Client: The target is a CinA family protein from Candidatus Egerieicola.

Target sequence: MAWEPIIIIEPEHLGLHQTVMEQLLAQHKTIATGESCTGGSLAAWITTLPGASQVFECGVVTYANRIKTKLLGVKPETLEQHGAVSYDTCAQMALGLEKLSGADCNVAITGIAGPEGGTPEKPVGTVFIGLACEGKVWVEKYQLSPAGQDREQVQALARINALQMVNAYLSGTETSSFVTYREE

Starting minibinder sequence: SEEERFQANVDYLVGLYREYLRRLREAGEDSPENLQALLDSFLANMRLIEIFFGRDPSEAVRERLRQ

Predicted starting complex, target first:
Amino acid sequence: MAWEPIIIIEPEHLGLHQTVMEQLLAQHKTIATGESCTGGSLAAWITTLPGASQVFECGVVTYANRIKTKLLGVKPETLEQHGAVSYDTCAQMALGLEKLSGADCNVAITGIAGPEGGTPEKPVGTVFIGLACEGKVWVEKYQLSPAGQDREQVQALARINALQMVNAYLSGTETSSFVTYREE
Amino acid sequence: SEEERFQANVDYLVGLYREYLRRLREAGEDSPENLQALLDSFLANMRLIEIFFGRDPSEAVRERLRQ
């Protein structure tokens, strides 16, 4: 069954940051974040919870391309050939974040929140979210503005979908989605 | 309906933070710092509701907290 994006907010989505934190605590695991289009708001959401310091290792915001390379080791060739919003960039961000943070769960987000920046190939709402765990990575491509959701809505959906991927990993439901990343 | 989803999200939010407040108090961990952190998390989730429903949930939240 294909992985389905959350576009319509249900009540349980409001508590995802808490659900994930409780799972991380119970499993003695940690989380780190590497954000671009969400501007740090995923890290901010996680750290609103009492006790977040027990599970949250670090959050970086690699807004500029050169900083994706400098902090997370994204290859300049990947950025030139595929752009910042791509499967390969997202995978490299997540794996680089794992190397940087040493966390058990490493969530990377790169995308086009709008209202500007879209192309026919990558319209506004195109967001890649990656989760690196144990040297393997799971990347999903999302369309988060299928009905014209604005920038703030796209950013919020990205946070929610990111934590849903972490929730699925911690619940053991998506083990086949992780691959050993190889760029050509 | 959209109204039903809005009310369900407000119900969930209020229930969630009532449960966390209860847990903090029972554990003797209801310090000013922890209560402020819980309030901040509550306000962040109220903001999510406002973003997705285009309306301020504050009055609906107050209505539930009066109980």

Consultant: All the structures and binding outcomes discussed here are computed predictions, not measurements.

Client: What does the binder edit F52Y do?

Consultant: Phe52, in the binder's second helix, rests against the target's Ile9, Gln153, Ala156 and Leu157. The variant ranks lower than the starting design, which remains the current lead. It has no reliable predicted pose, but this largely nonpolar patch may be a poor place to bury a hydroxyl.

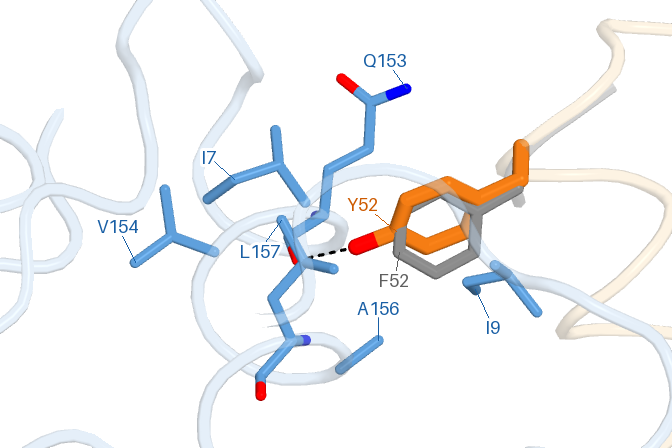
F52Y is shown with the old side chain in gray, the new one in orange, and target residues including Ile9, Gln153, Ala156 and Leu157 in blue. Throughout, dashed lines are the polar contacts of just the one model drawn; the text counts only contacts that most of the models share.

Client: What about Y20N, in the first helix?

Consultant: Tyr20 lies against target Gln18 and hydrogen-bonds to target Glu22. This variant ranks higher and becomes the current lead. Asn20 hydrogen-bonds to Gln18 instead, and that pairing of amides may explain the gain. Elsewhere, binder Asp40 now touches target Thr48, while binder Ser41 loses its hydrogen bond to Thr48 and binder Leu16 leaves Gln18.

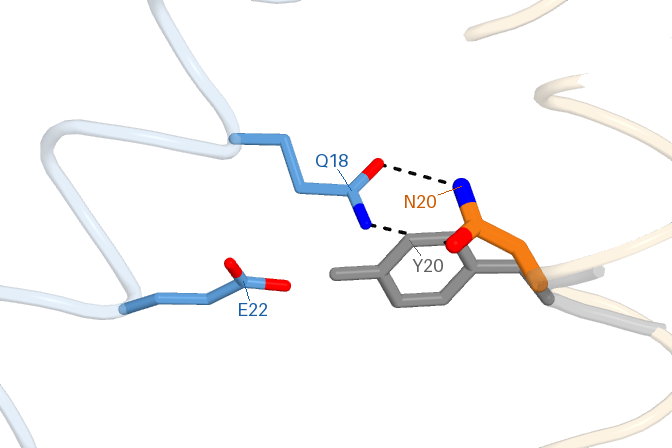
Y20N is shown beside target Gln18 and Glu22.

Client: How does N9L fare?

Consultant: Asn9, in the binder's first helix, touches target Pro11 and Leu14. With leucine there, the design ranks far lower and cannot be placed on the target with confidence. Although those neighbors are nonpolar, the position may need a side chain capable of hydrogen bonding.

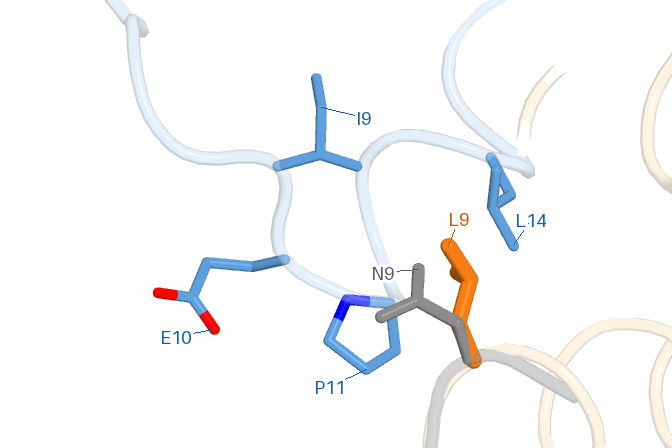
N9L is overlaid on the earlier design's pose, near target Ile9, Glu10, Pro11 and Leu14.

Client: And A37V?

Consultant: Ala37, in the second helix, sits against target Pro50. The ranking hardly moves, so alanine stays. Valine reaches target Thr48 and Leu49 as well as Pro50, but binder Asn34 loses contact with Pro50 and binder Asp40 with Thr48. The gains and losses plausibly cancel.

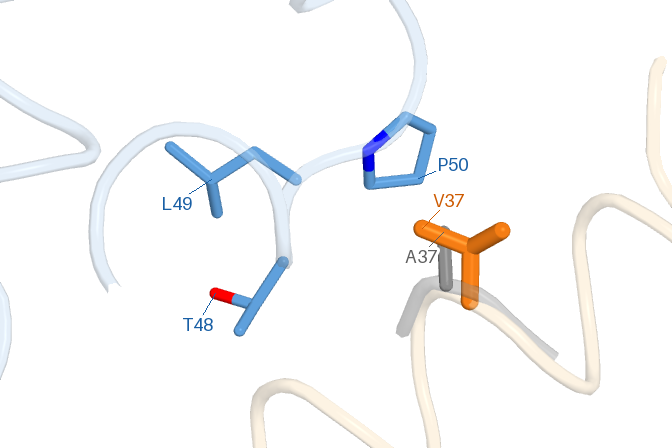
A37V appears with target Thr48, Leu49 and Pro50.

Client: What happens with N9V?

Consultant: This again replaces the asparagine beside target Pro11 and Leu14. It ranks far lower, with no dependable pose. Like leucine, valine lacks a polar group, and its branching next to the backbone is also generally unfavorable in a helix.

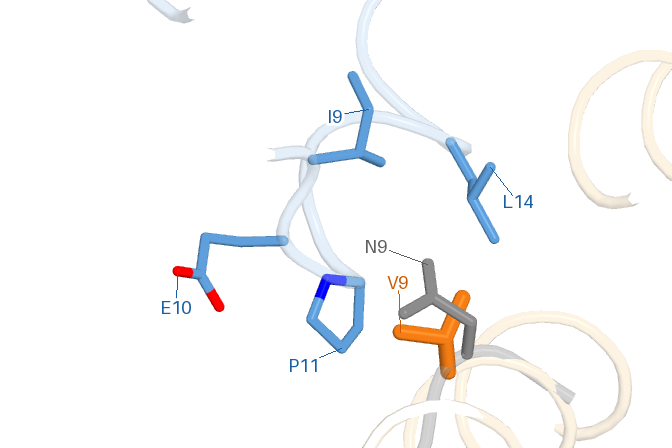
N9V is laid onto the earlier design's pose, beside target Ile9, Glu10, Pro11 and Leu14.

Client: What does N34W do?

Consultant: Asn34, in the second helix, contacts target Pro50. The variant ranks far lower than the current lead. Its placement is too uncertain for contacts to explain why, though the large ring may be hard to accommodate in this version of the binder.

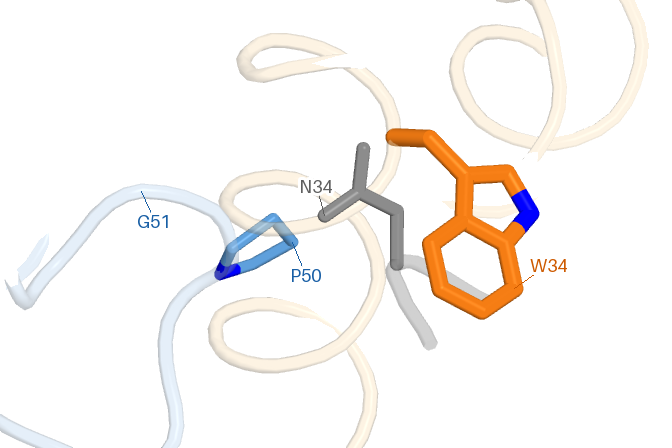
N34W is superimposed on the earlier design's pose, near target Pro50 and Gly51.

Client: How about N20D?

Consultant: Asn20 makes a hydrogen bond to target Gln18. Aspartate ranks lower, even though it keeps that bond. Since the two side chains are almost the same shape, charge is the likely cause, perhaps through repulsion from the target's nearby Glu22.

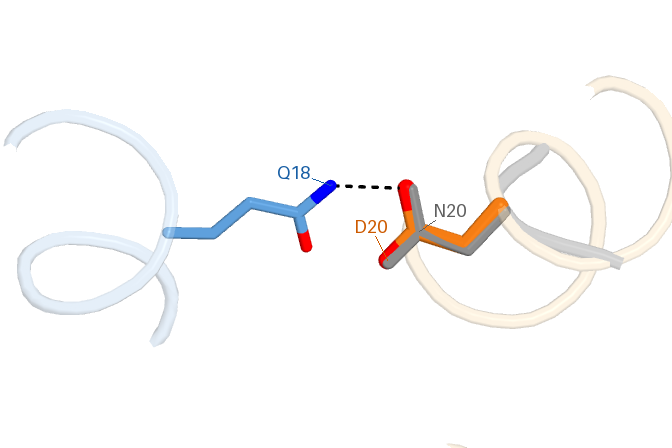
N20D is shown next to target Gln18.

Client: And R5K, early in the first helix?

Consultant: Arg5 hydrogen-bonds to the backbone of target Ile9. The variant ranks about level with the current lead and is not adopted. Lys5 gives up that bond and only grazes target Ile8, while binder Leu24 picks up target Pro50. Either the bond contributes little or the new contact offsets its loss.

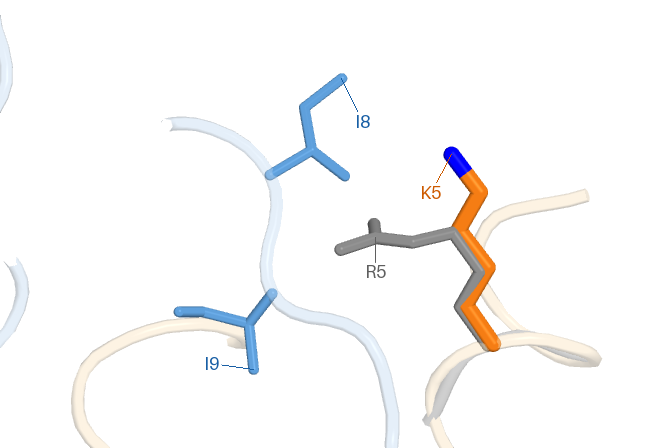
R5K appears beside target Ile8 and Ile9.

Client: What comes of S41E?

Consultant: Ser41, in the second helix, hydrogen-bonds to target His17 and touches target Thr48. Glutamate ranks lower. It still bonds to His17 and lies against target His17, Thr48 and Leu49, but other contacts disappear: binder Tyr12 with target Glu12, binder Asp40 with Thr48, and binder Asn45 with target Leu14. The longer side chain may be nudging the surfaces apart.

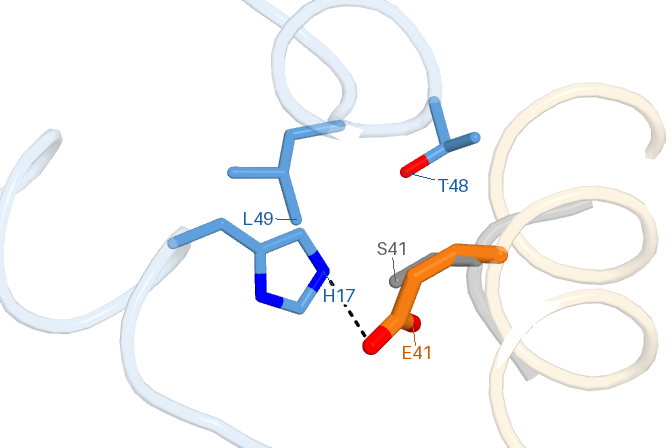
S41E is shown among target His17, Thr48 and Leu49.

Client: What about Y12P?

Consultant: Tyr12, in the first helix, covers target Pro11, Glu12 and Leu14. The proline variant ranks far lower, and no trustworthy pose emerges. Proline removes a broad aromatic surface and cannot donate the backbone hydrogen bond a helix needs, so both packing and fold may suffer.

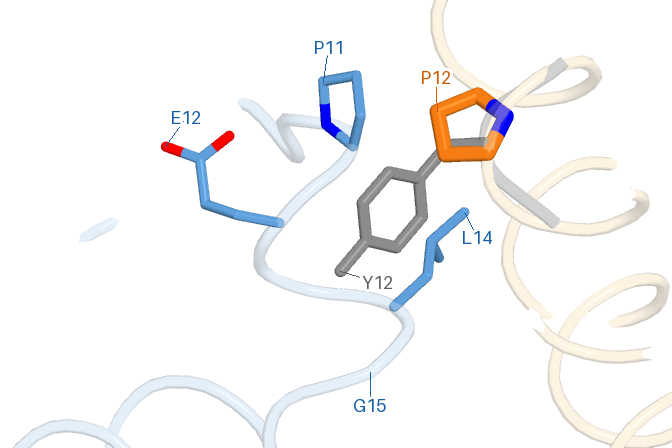
Y12P is shown with target Pro11, Glu12, Leu14 and Gly15.

Client: How does R23A compare?

Consultant: Arg23, also in the first helix, forms a salt bridge with target Glu22. The ranking is essentially unchanged, and the current lead keeps arginine. Ala23 has no consistent contact with the target, and binder Asn45 loses its hydrogen bond to target Trp45. The salt bridge appears dispensable, as is common where water competes for the charges.

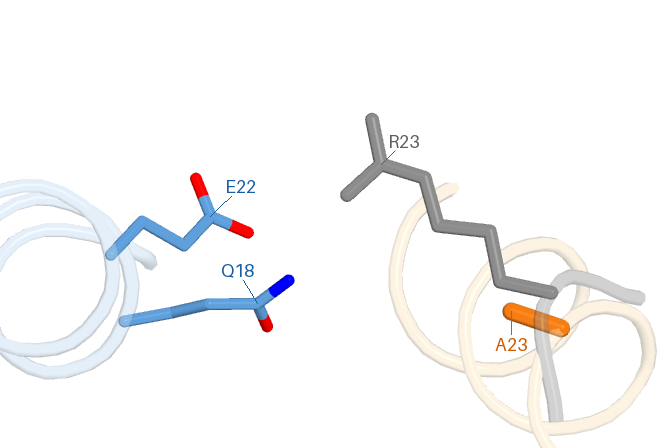
R23A appears near target Gln18 and Glu22.

Client: And S41R?

Consultant: This replaces the serine that bonds to target His17 and rests on target Thr48. It ranks far lower, without a pose reliable enough to read. As with glutamate, I suspect the side chain is too long for the space.

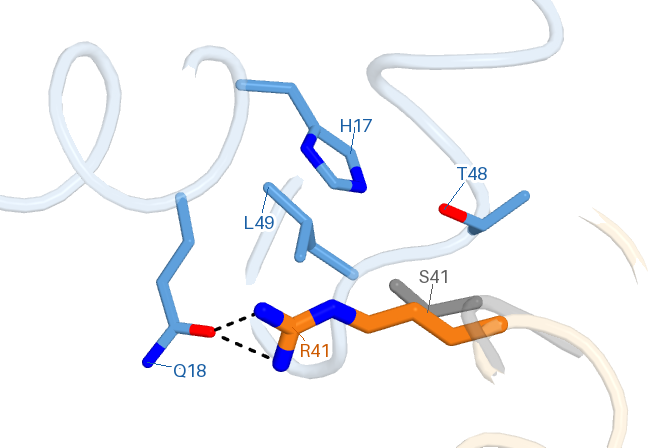
S41R is shown with target His17, Gln18, Thr48 and Leu49.

Client: What does N45D do?

Consultant: Binder Asn45, in the second helix, touches target Leu14 and hydrogen-bonds both to its backbone and to target Trp45. Aspartate ranks higher, so N45D joins Y20N in the current lead. Asp45 keeps the Leu14 packing and the Trp45 bond but loses the backbone bond. A carboxylate may accept a stronger hydrogen bond from the tryptophan's ring NH, though the contacts alone do not explain the gain.

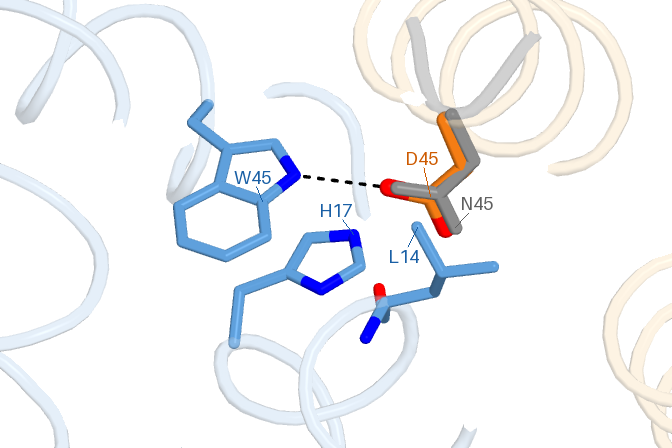
N45D appears with target Leu14, His17 and Trp45.

Client: How does N34W behave with Asp45 in place?

Consultant: Binder Asn34 still lies against target Pro50. Once more the variant ranks far lower and lacks a convincing pose. Whatever disfavors tryptophan here, the edit at position 45 does not relieve it.

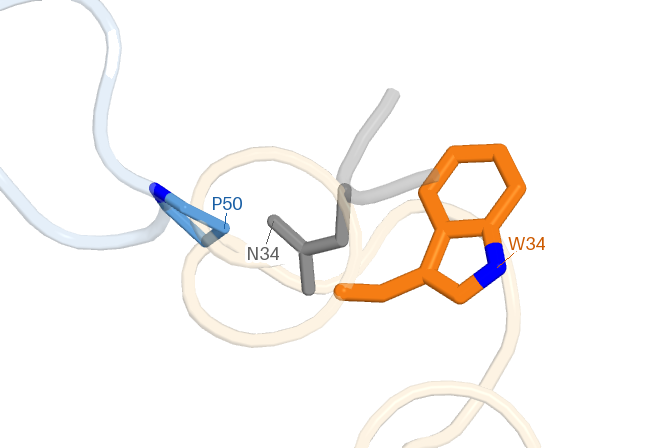
N34W is overlaid on the earlier design's pose, beside target Pro50.

Client: What about N9H?

Consultant: Asn9 has its contacts with target Pro11 and Leu14. Histidine ranks higher and is carried into the current lead. His9 keeps both contacts, adds target Ile9 and Glu10, and hydrogen-bonds to the Ile9 backbone. Its flat, polar ring probably suits this target loop by offering both packing surface and a bond that leucine and valine side chains cannot make.

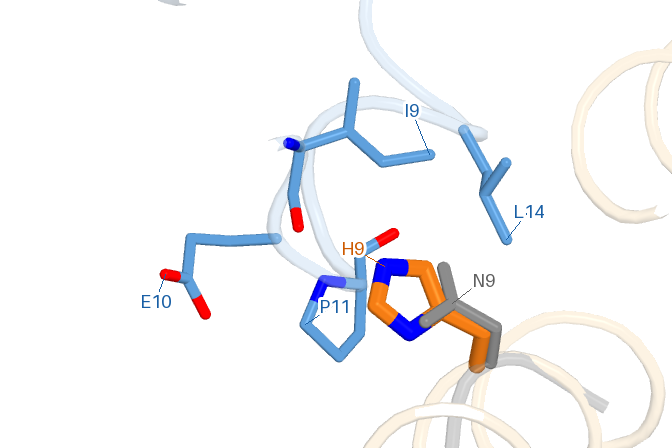
N9H is shown against target Ile9, Glu10, Pro11 and Leu14.

Client: And S41I?

Consultant: In the current lead, Ser41 hydrogen-bonds to target His17 and Thr48 and sits against the latter. With isoleucine, the design ranks far lower. Ile41 touches target Thr48 and Leu49 but makes neither bond, and binder Asp45 loses its bond to target Trp45. Acidic, basic and nonpolar replacements have all ranked lower, which points to their extra bulk as the shared problem.

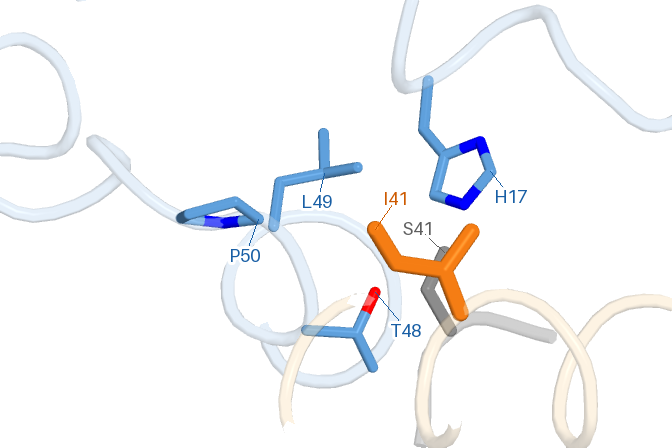
S41I appears among target His17, Thr48, Leu49 and Pro50.

Client: What happens with H9V?

Consultant: His9 lies along target Ile9, Glu10, Pro11 and Leu14 and bonds to the Ile9 backbone. Valine ranks far lower. It retains only Pro11 and Leu14, and although binder Arg5 gains target Ile8, binder Asp45 loses Leu14. This supports the idea that nonpolar contact alone is insufficient here.

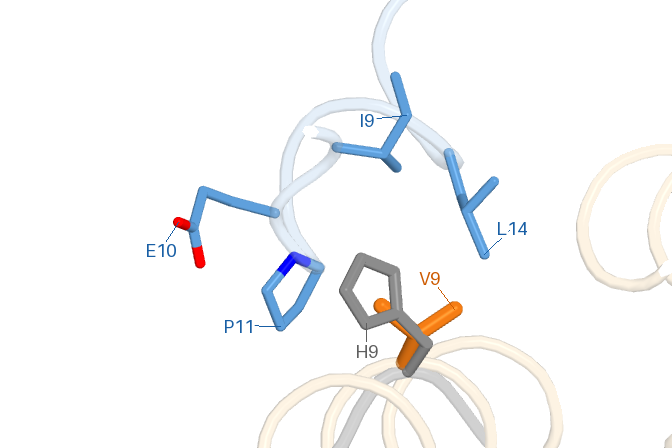
H9V is shown beside target Ile9, Glu10, Pro11 and Leu14.

Client: How does A8E/N20W/L24M/N34W fare?

Consultant: In the binder's first helix, Ala8 just brushes target Pro11, Asn20 bonds to target Gln18, and Leu24 has no persistent target contact. In the second, Asn34 touches target Pro50. The combination ranks higher and becomes the current lead.

Glu8 still only brushes Pro11. Trp20 trades the hydrogen bond for packing against target Gln18, Leu49 and Pro50, Met24 reaches Pro50, and Trp34 covers target Pro50 and Gly51. Binder Asp45 also gains a hydrogen bond to the backbone of target Gly15, and binder Ile51 meets target Ala156.

The three large side chains seem to form a hydrophobic cluster around Pro50. That could explain why Trp34 is tolerated here despite ranking far lower alone, but no single edit can be given the credit.

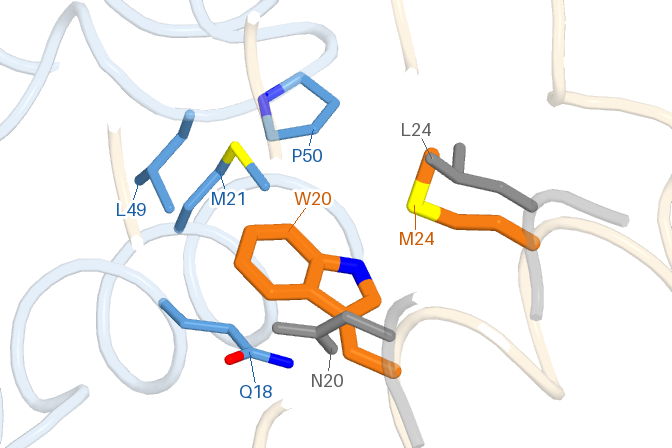
N20W and L24M are shown with target Gln18, Met21, Leu49 and Pro50.

Client: Which design is best overall?

Consultant: That one, which carries A8E/N9H/Y20W/L24M/N34W/N45D relative to the start. It ranks far higher than the starting design, and its interface is predicted with confidence.

Its sequence is: SEEERFQEHVDYLVGLYREWLRRMREAGEDSPEWLQALLDSFLADMRLIEIFFGRDPSEAVRERLRQ

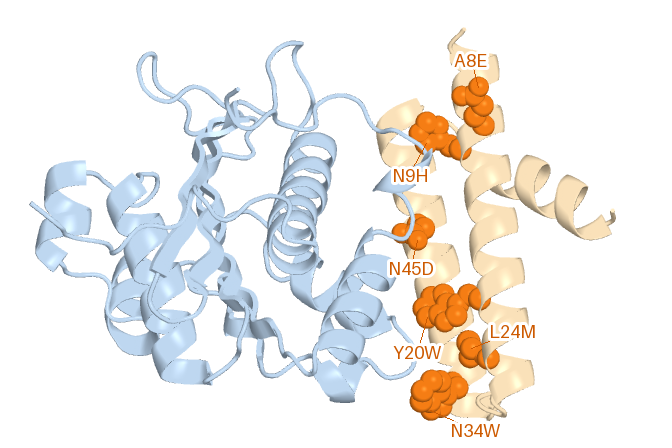
The whole final complex is shown with the target in pale blue, the binder in pale orange, and side chains that differ from the start as orange spheres.

Client: So what does this target want from a binder?

Consultant: On the first helix, the predictions favor a polar ring, histidine, at position 9 to bond with the target's Ile9 backbone, alongside Tyr12 over target Pro11 and Leu14. On the second, they favor a small serine at 41 facing target His17 and Thr48, aspartate at 45 facing target Trp45, and phenylalanine at 52 against target Ile9, Ala156, Leu157 and Ile160. Around target Pro50, they favor large hydrophobic residues at binder positions 20, 24 and 34, introduced as a set.

Binder Leu48, Ile49 and Ile51 supply further packing, and Arg47 pairs with target Glu152, though no variant tests them. The edits R5K, R23A and A37V make little difference.

The predictions argue against leucine or valine at 9, proline at 12, aspartate at 20, bulkier residues at 41, tyrosine at 52, and tryptophan at 34 as a lone edit.